A binder for this site has to cover exposed methionine, leucine and tyrosine side chains while also satisfying the polar groups around them, including a glutamine, a histidine and lysines. The site is mostly helical and belongs to an XRE family transcriptional regulator from Planctomycetota. The binder is a nanobody of 112 residues. All structures and binding outcomes here are computed from models of the two proteins together, not measured.

Target sequence: MDNMNLTQSLKAAAKRSGLSMLAISKATGLNYQTVHGFLKGERDIALSSAVKLADVLDLELRPKASKASKAAGTSKKGGR

Starting nanobody: EVQLVESGGGLVQAGGSLRLSCVASGILVSKSEIAWYRQPPGNERDWVATIEGEETAYADSVKGRFTVSRDNAKNTLYLQMNSLEPEDTATYYCWDFKYDIWGQGTLVTVSS

The predicted pose of the binder on its target:
Amino acid sequence: MDNMNLTQSLKAAAKRSGLSMLAISKATGLNYQTVHGFLKGERDIALSSAVKLADVLDLELRPKASKASKAAGTSKKGGR
Amino acid sequence: EVQLVESGGGLVQAGGSLRLSCVASGILVSKSEIAWYRQPPGNERDWVATIEGEETAYADSVKGRFTVSRDNAKNTLYLQMNSLEPEDTATYYCWDFKYDIWGQGTLVTVSS
């Protein structure tokens, strides 16, 4: 099971990216100390900040497979 | 074996200037992301400035007053602090991102 929480997923994505903390800070517009504290596990961040990190790190939230499969079965195209 | 050693702190009057040094060993400052932090007495460490390659960034509270630079031949970072205020009183540290290493710090006291 790949049940990494959002915090763990963001930290892992940051590590995989090879980006410096300065590069992440500039790309997201987040303050350097905010990025530092979050990646070191010293503080949590606002959801708006997590969205900015996810965008820069090419991550998105998706429904779990069972719910996503059930929802997809009710729609054949985006015409709803 | 990675070490960062800060120096240049001291007592200075408000409005004065001071230059801090961070001498690195075991890493090359030219190839590192290194930040200056400060810890006011009784408070948490606060970010001051970062340098990586040709890129720099500063905390809002020090923009226009503080400048970070480096001398690659001496493997040293500098923090030039101008227009010092009593609120700048703190122990100043340099920090290396890759190895997560802090120096021992240098104390700056700004008297009014």

Numbering runs sequentially along each chain, not by an antibody scheme. At the start, the binder's Glu33 in CDR1 hydrogen-bonds to the target's Tyr32 and to the backbone of its Met21 and Leu22. CDR2 faces the target's Ser20, Leu22 and Lys26, CDR3 reaches its Met21, His36 and Lys40, and the framework meets its Tyr32, Gln33 and His36. Every mutation is in the binder, and each step is compared with the baseline, the best design up to that point.

The first step is Glu52Ala/Glu55Asp/Ala57Leu, all in CDR2, and the predicted verdict is improved binding. Position 52 trades a hydrogen bond to the target's Ser20 for nonpolar contact with its Leu22. The shorter Asp55 keeps the salt bridge to the target's Lys26 and also meets Leu22, while Leu57 rests against both, where alanine hardly reached. The gain plausibly comes from covering Leu22 without giving up the charge pair, though no mutation can be credited separately. All three enter the baseline.

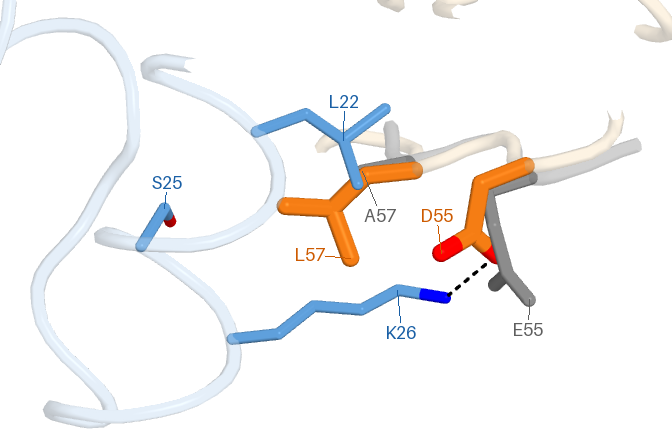
Glu55Asp and Ala57Leu beside the target's Leu22, Ser25 and Lys26, with old side chains in gray, new ones in orange and target residues in blue. Here and below, any dashes link polar atoms that lie close in one sampled model; some don't hold up in repeat predictions, and the text doesn't count them.

Once Phe97Asn is in CDR3, affinity is predicted to be higher. Phenylalanine offered only contact with the target's Met21. Asparagine keeps that contact and hydrogen-bonds to the target's Lys40 through both backbone and side chain, and the binder's Trp95 now also reaches the target's Tyr32. A small amide seems to suit a position lying between a methionine and a lysine. Asn97 is carried forward.

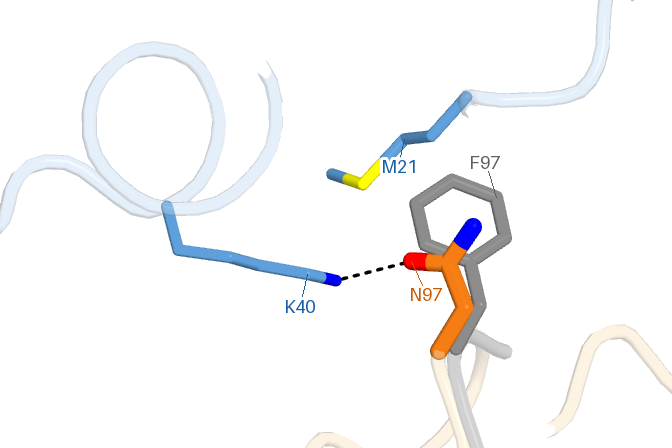
Phe97Asn with the target's Met21 and Lys40.

Versus this baseline, the Leu57Phe variant is probably a far weaker binder. The model gives no reliable placement for it, so its contacts are unknown. Leucine fitted against the target's Leu22 and Lys26, and a rigid ring may be too large for that space. Leu57 stays.

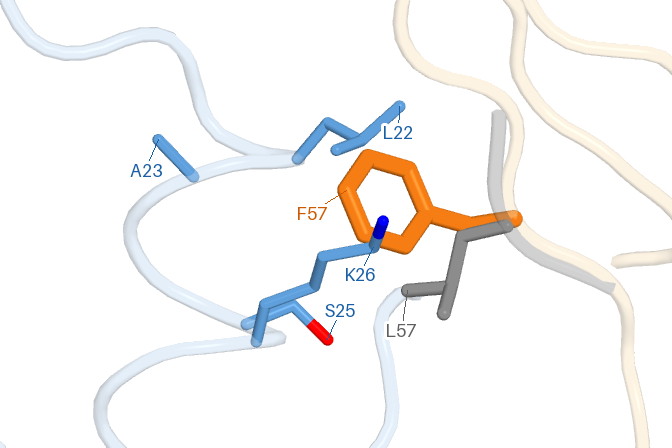
Leu57Phe overlaid on the baseline pose, near the target's Leu22, Ser25 and Lys26.

The binder bearing Glu33Asp/Ala52Leu/Asn97Tyr is predicted to fall far short of the baseline, and its docking is uncertain. Aspartate may be too short for the hydrogen bonds of Glu33, leucine may crowd the target's Leu22, and tyrosine removes the amide that held its Lys40. Their effects cannot be separated, and none is kept.

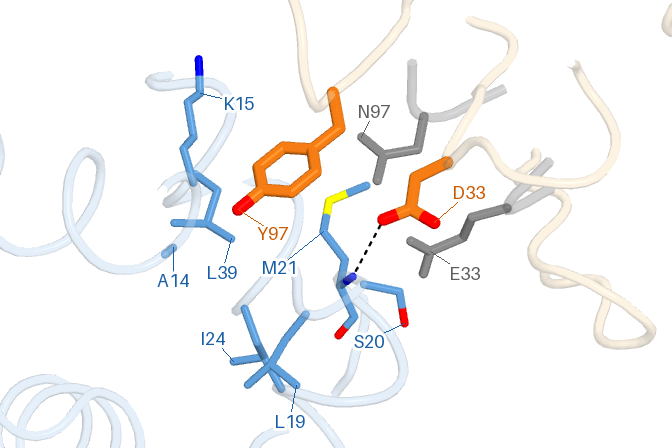
Glu33Asp and Asn97Tyr with target residues including Leu19, Ser20 and Met21.

Against the target, Glu33Leu/Ala35Gly/Asn97Leu makes for a much worse binder in the model, with no dependable complex. The leucines cannot supply the side-chain hydrogen bonds of Glu33 and Asn97, and glycine loses the methyl group that touched the target's Tyr32. Any of these losses could matter, and the baseline stands.

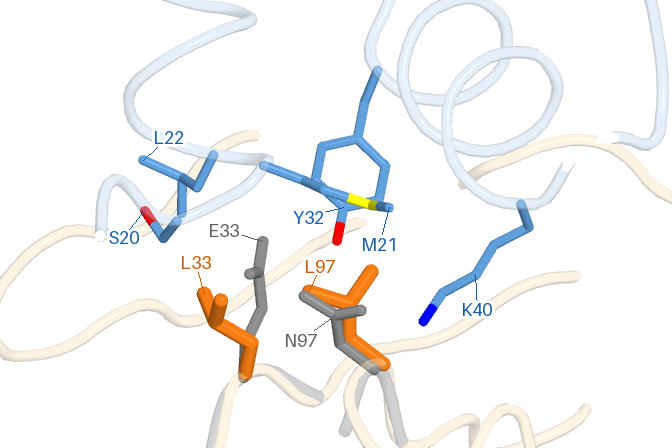
Glu33Leu and Asn97Leu overlaid on the baseline pose, with the target's Met21, Leu22, Tyr32 and Lys40.

The Thr56Ile form, changed in CDR2, is expected to perform on a par with the baseline. The hydrogen bond from the backbone of Thr56 to the target's Lys26 disappears, and isoleucine only grazes the target's Leu22. That bond apparently contributes little. With nothing gained, threonine stays.

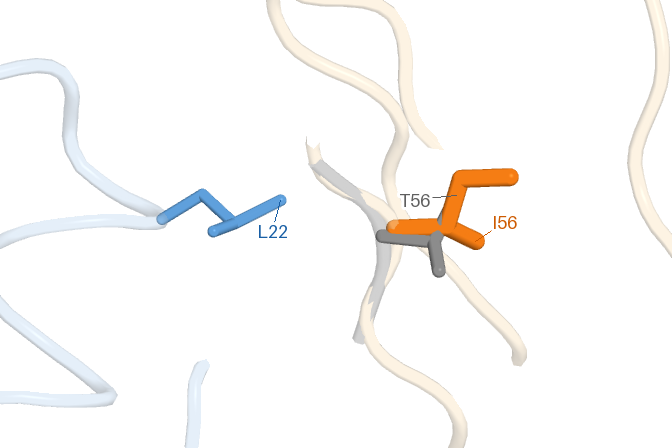
Thr56Ile next to the target's Leu22.

The computed verdict on Asn97Tyr alone is reduced binding. Tyrosine still touches the target's Met21 but loses the hydrogen bonds to its Lys40, much like the original phenylalanine. This supports the idea that the polar link is what makes asparagine useful, and Asn97 remains.

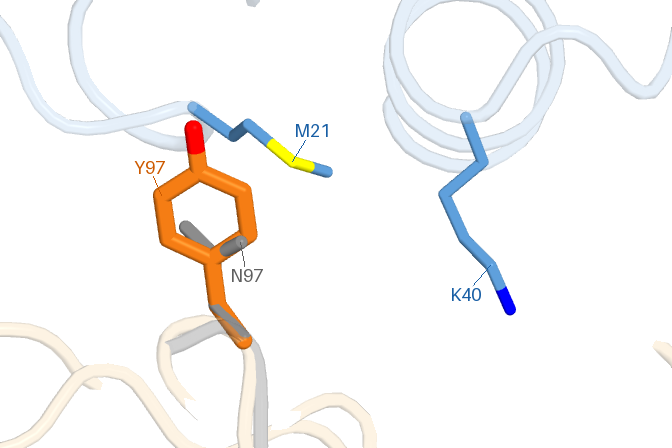
Asn97Tyr with the target's Met21 and Lys40.

With Thr50Trp/Thr56Tyr/Asn97Tyr in the sequence, predicted affinity is far lower, and no binding mode can be trusted. Tyr97 alone cost less, so the CDR2 mutations probably add to the damage. Thr50 sits against the target's Leu22 and Tyr32, where there may be no room for an indole. The set is dropped.

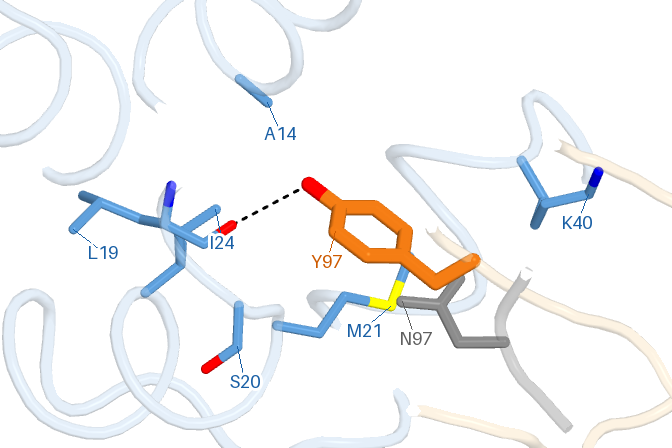
Asn97Tyr with target residues including Ser20, Met21 and Lys40.

Next to the baseline, Glu33Asp/Ile51Phe/Asn97Tyr is predicted to be much the weaker binder, without a settled orientation. Ile51 in CDR2 had only marginal contact with the target's Leu22, so a ring there might disturb the nanobody itself. Shortening Glu33 could equally explain the loss beyond that of Tyr97. None is retained.

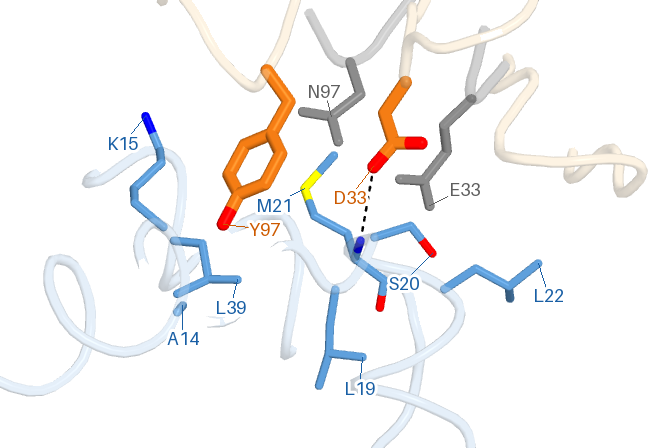
Glu33Asp and Asn97Tyr with target residues including Ser20, Met21 and Leu22.

The binder carrying Glu33Trp/Asp55Met/Leu57Ile underperforms the baseline by a wide margin in the prediction, and the model cannot place it with confidence. It gives up both the carboxylate that bonded to the target's backbone and the one paired with its Lys26. Added hydrophobic bulk does not appear to compensate, and the baseline is unchanged.

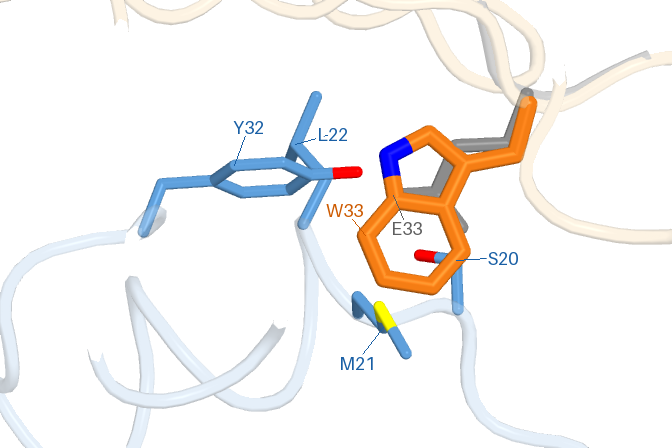
Glu33Trp overlaid on the baseline pose, among the target's Ser20, Met21, Leu22 and Tyr32.

Thr50Trp/Ile51Val/Thr56Ile makes for a far poorer binder in the model, again with no credible docking. Ile56 was tolerated alone, and Ile51Val is a small change at the edge of the interface. Suspicion therefore falls on Trp50 crowding the target's Leu22 and Tyr32, although it is not tested by itself. The variant is set aside.

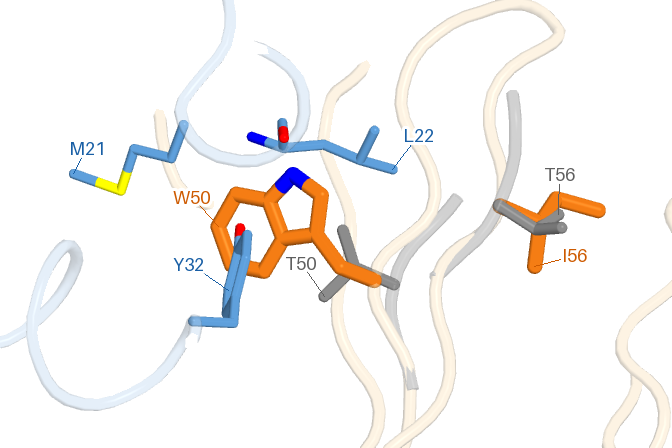
Thr50Trp and Thr56Ile overlaid on the baseline pose, with the target's Met21, Leu22 and Tyr32.

The Glu33Arg/Asp55Gly/Asn97Arg form is predicted to perform far worse than the baseline, and its position on the target is unresolved. It reverses the charge at position 33, removes the salt bridge to the target's Lys26 and introduces a cation where asparagine met its Lys40. Each change looks unfavorable on a surface with exposed lysines, and none is adopted.

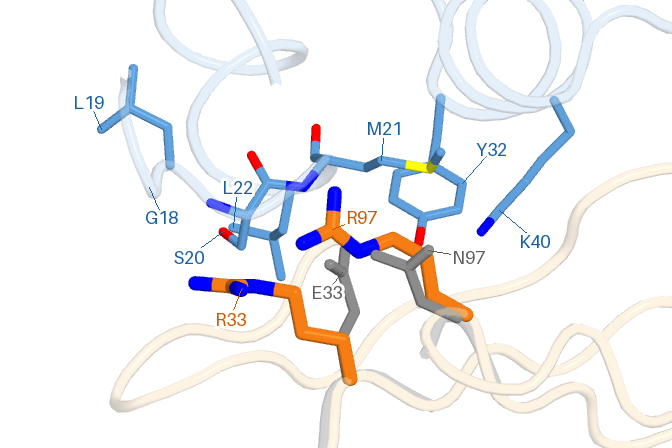
Glu33Arg and Asn97Arg overlaid on the baseline pose, with the target's Met21, Leu22, Tyr32 and Lys40.

For Glu33Val on its own, the modelled verdict is sharply reduced binding, with no reliable complex. Here the loss belongs to one position. Glutamate reaches the target's Tyr32 and the backbone of Met21 and Leu22, near the start of a helix, where exposed amide groups typically welcome a negative charge. Valine has neither the reach nor the chemistry. This may also help explain the earlier losses involving position 33, and Glu33 stays.

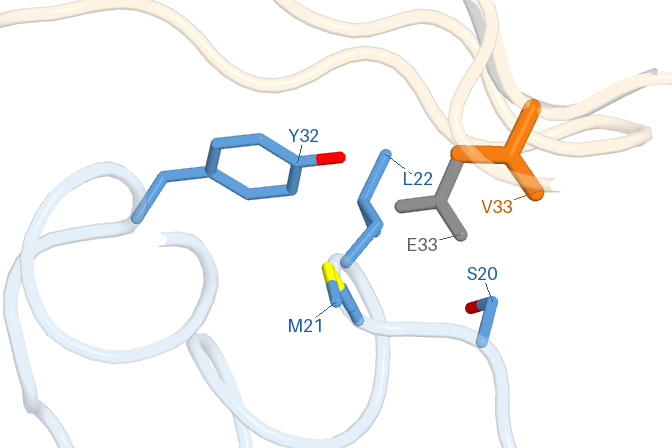
Glu33Val overlaid on the baseline pose, among the target's Ser20, Met21, Leu22 and Tyr32.

Once Leu57Ile is in place, affinity is expected to be about the same. Isoleucine keeps the contacts with the target's Leu22 and Lys26 and adds one with its Tyr32, to no evident benefit. Position 57 seems to accept either aliphatic shape of this size, in contrast to phenylalanine. Leucine is retained.

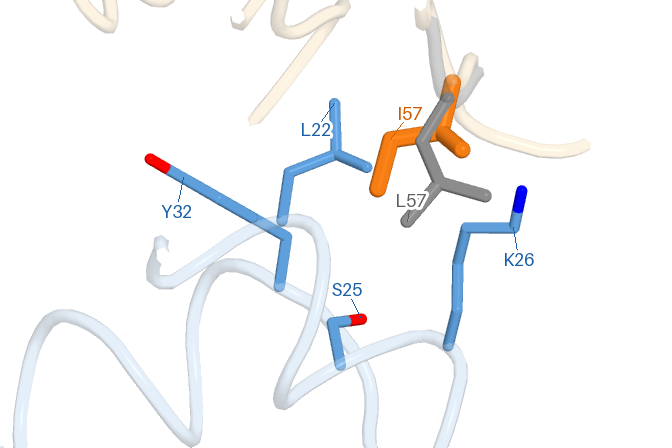
Leu57Ile with the target's Leu22, Ser25, Lys26 and Tyr32.

Versus the baseline, Ala52Val/Leu57Ile/Asp100Tyr is probably a far weaker binder, and the model finds no convincing fit. Since Ile57 was neutral alone, the likelier causes are a branched valine pressed against the target's Leu22 or a large ring replacing Asp100 of CDR3 beside its Lys40. This step cannot distinguish them, and the baseline holds.

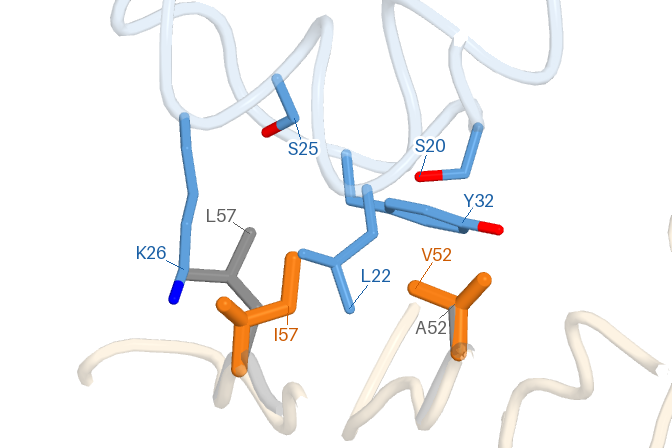
Leu57Ile and Ala52Val overlaid on the baseline pose, with the target's Leu22, Lys26 and Tyr32.

The binder bearing Ala35Val/Trp95Val/Asn97Val is predicted to underperform the baseline. Val35 still touches the target's Tyr32, but Val95 makes no lasting contact where tryptophan spanned the target's Met21, Tyr32, His36 and Lys40. Val97 keeps Met21 without the bonds to Lys40, and the binder's Trp102 loses the target's His36. The thinner CDR3 interface probably accounts for the decline, and the mutations are discarded.

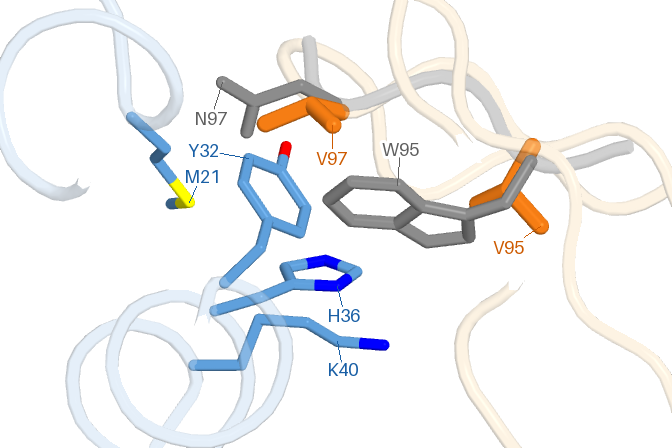
Asn97Val and Trp95Val with the target's Met21, Tyr32, His36 and Lys40.

Against the target, Asp100Ser makes for an essentially unchanged binder in the prediction. Aspartate lay against the target's Lys40 but also close to the like charge of its Glu42. Serine removes that repulsion yet scarcely reaches Lys40, and the binder's Trp95 loses contact with the target's Tyr32. These effects may cancel or may all be small. Asp100 stays.

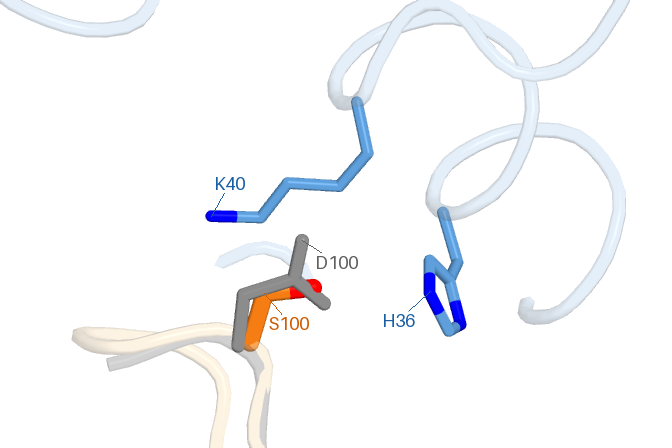
Asp100Ser near the target's His36 and Lys40.

The Thr56Ser form is computed to perform about as well as the baseline. Serine only brushes the target's Leu22 and Lys26, and the backbone hydrogen bond is lost, as it was with isoleucine. Position 56 again looks peripheral, and threonine is kept.

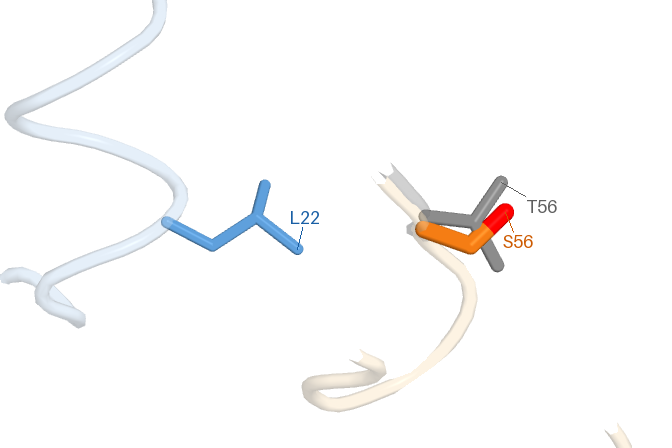
Thr56Ser next to the target's Leu22.

The predicted verdict on Trp95Leu is greatly reduced binding. Leucine holds only the target's His36, giving up Met21, Tyr32 and Lys40. The binder's Asn97 gains a hydrogen bond to Tyr32 but loses its side-chain bond to Lys40, while the binder's Glu33 and Tyr37 lose packing against the target's Ser20 and His36, respectively. The broad indole seems to support the surrounding interface, although the contacts do not explain why the variant containing Val95 suffered less. Trp95 remains.

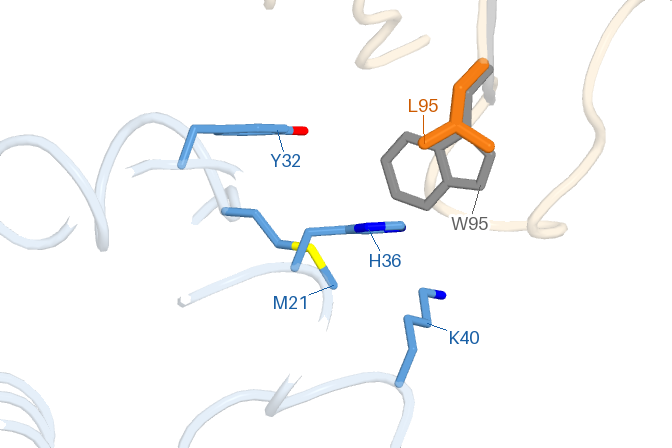
Trp95Leu with the target's Met21, Tyr32, His36 and Lys40.

The best design overall is Glu52Ala/Glu55Asp/Ala57Leu/Phe97Asn. It is predicted to bind far better than the starting nanobody, and its interface is modelled with confidence.

Final sequence: EVQLVESGGGLVQAGGSLRLSCVASGILVSKSEIAWYRQPPGNERDWVATIAGEDTLYADSVKGRFTVSRDNAKNTLYLQMNSLEPEDTATYYCWDNKYDIWGQGTLVTVSS

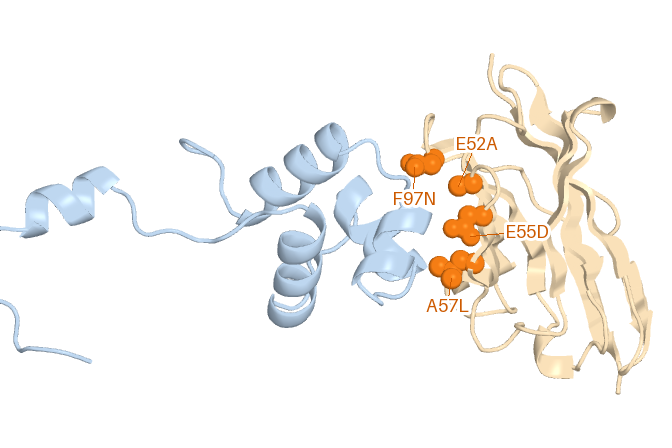
The whole final complex, with the target in pale blue, the binder in pale orange and the side chains that differ from the start as orange spheres.

The predictions favor a binder that combines close nonpolar packing with precisely placed polar groups. Its clearest needs are glutamate at position 33, bonding to the target's backbone and Tyr32, and tryptophan at 95, spanning the target's Met21, Tyr32, His36 and Lys40. At 97, asparagine linked to the target's Lys40 is preferred to an aromatic ring. Around the target's Leu22 and Lys26, the favored combination is alanine at 52, aspartate at 55 and leucine or isoleucine at 57. The binder's framework residues Tyr37, Arg45, Trp47 and Trp102 cover the target's Gln33 and His36, but are never varied, so their importance is untested. Positions 56 and 100 tolerate the modest single changes tried, without gain.

The predictions argue against replacing Glu33, shrinking Trp95 or putting phenylalanine at 57. Extra bulk at 50, branched hydrophobic residues at 52 and removal of the acid at 55 also look risky, though that evidence comes only from combined mutations.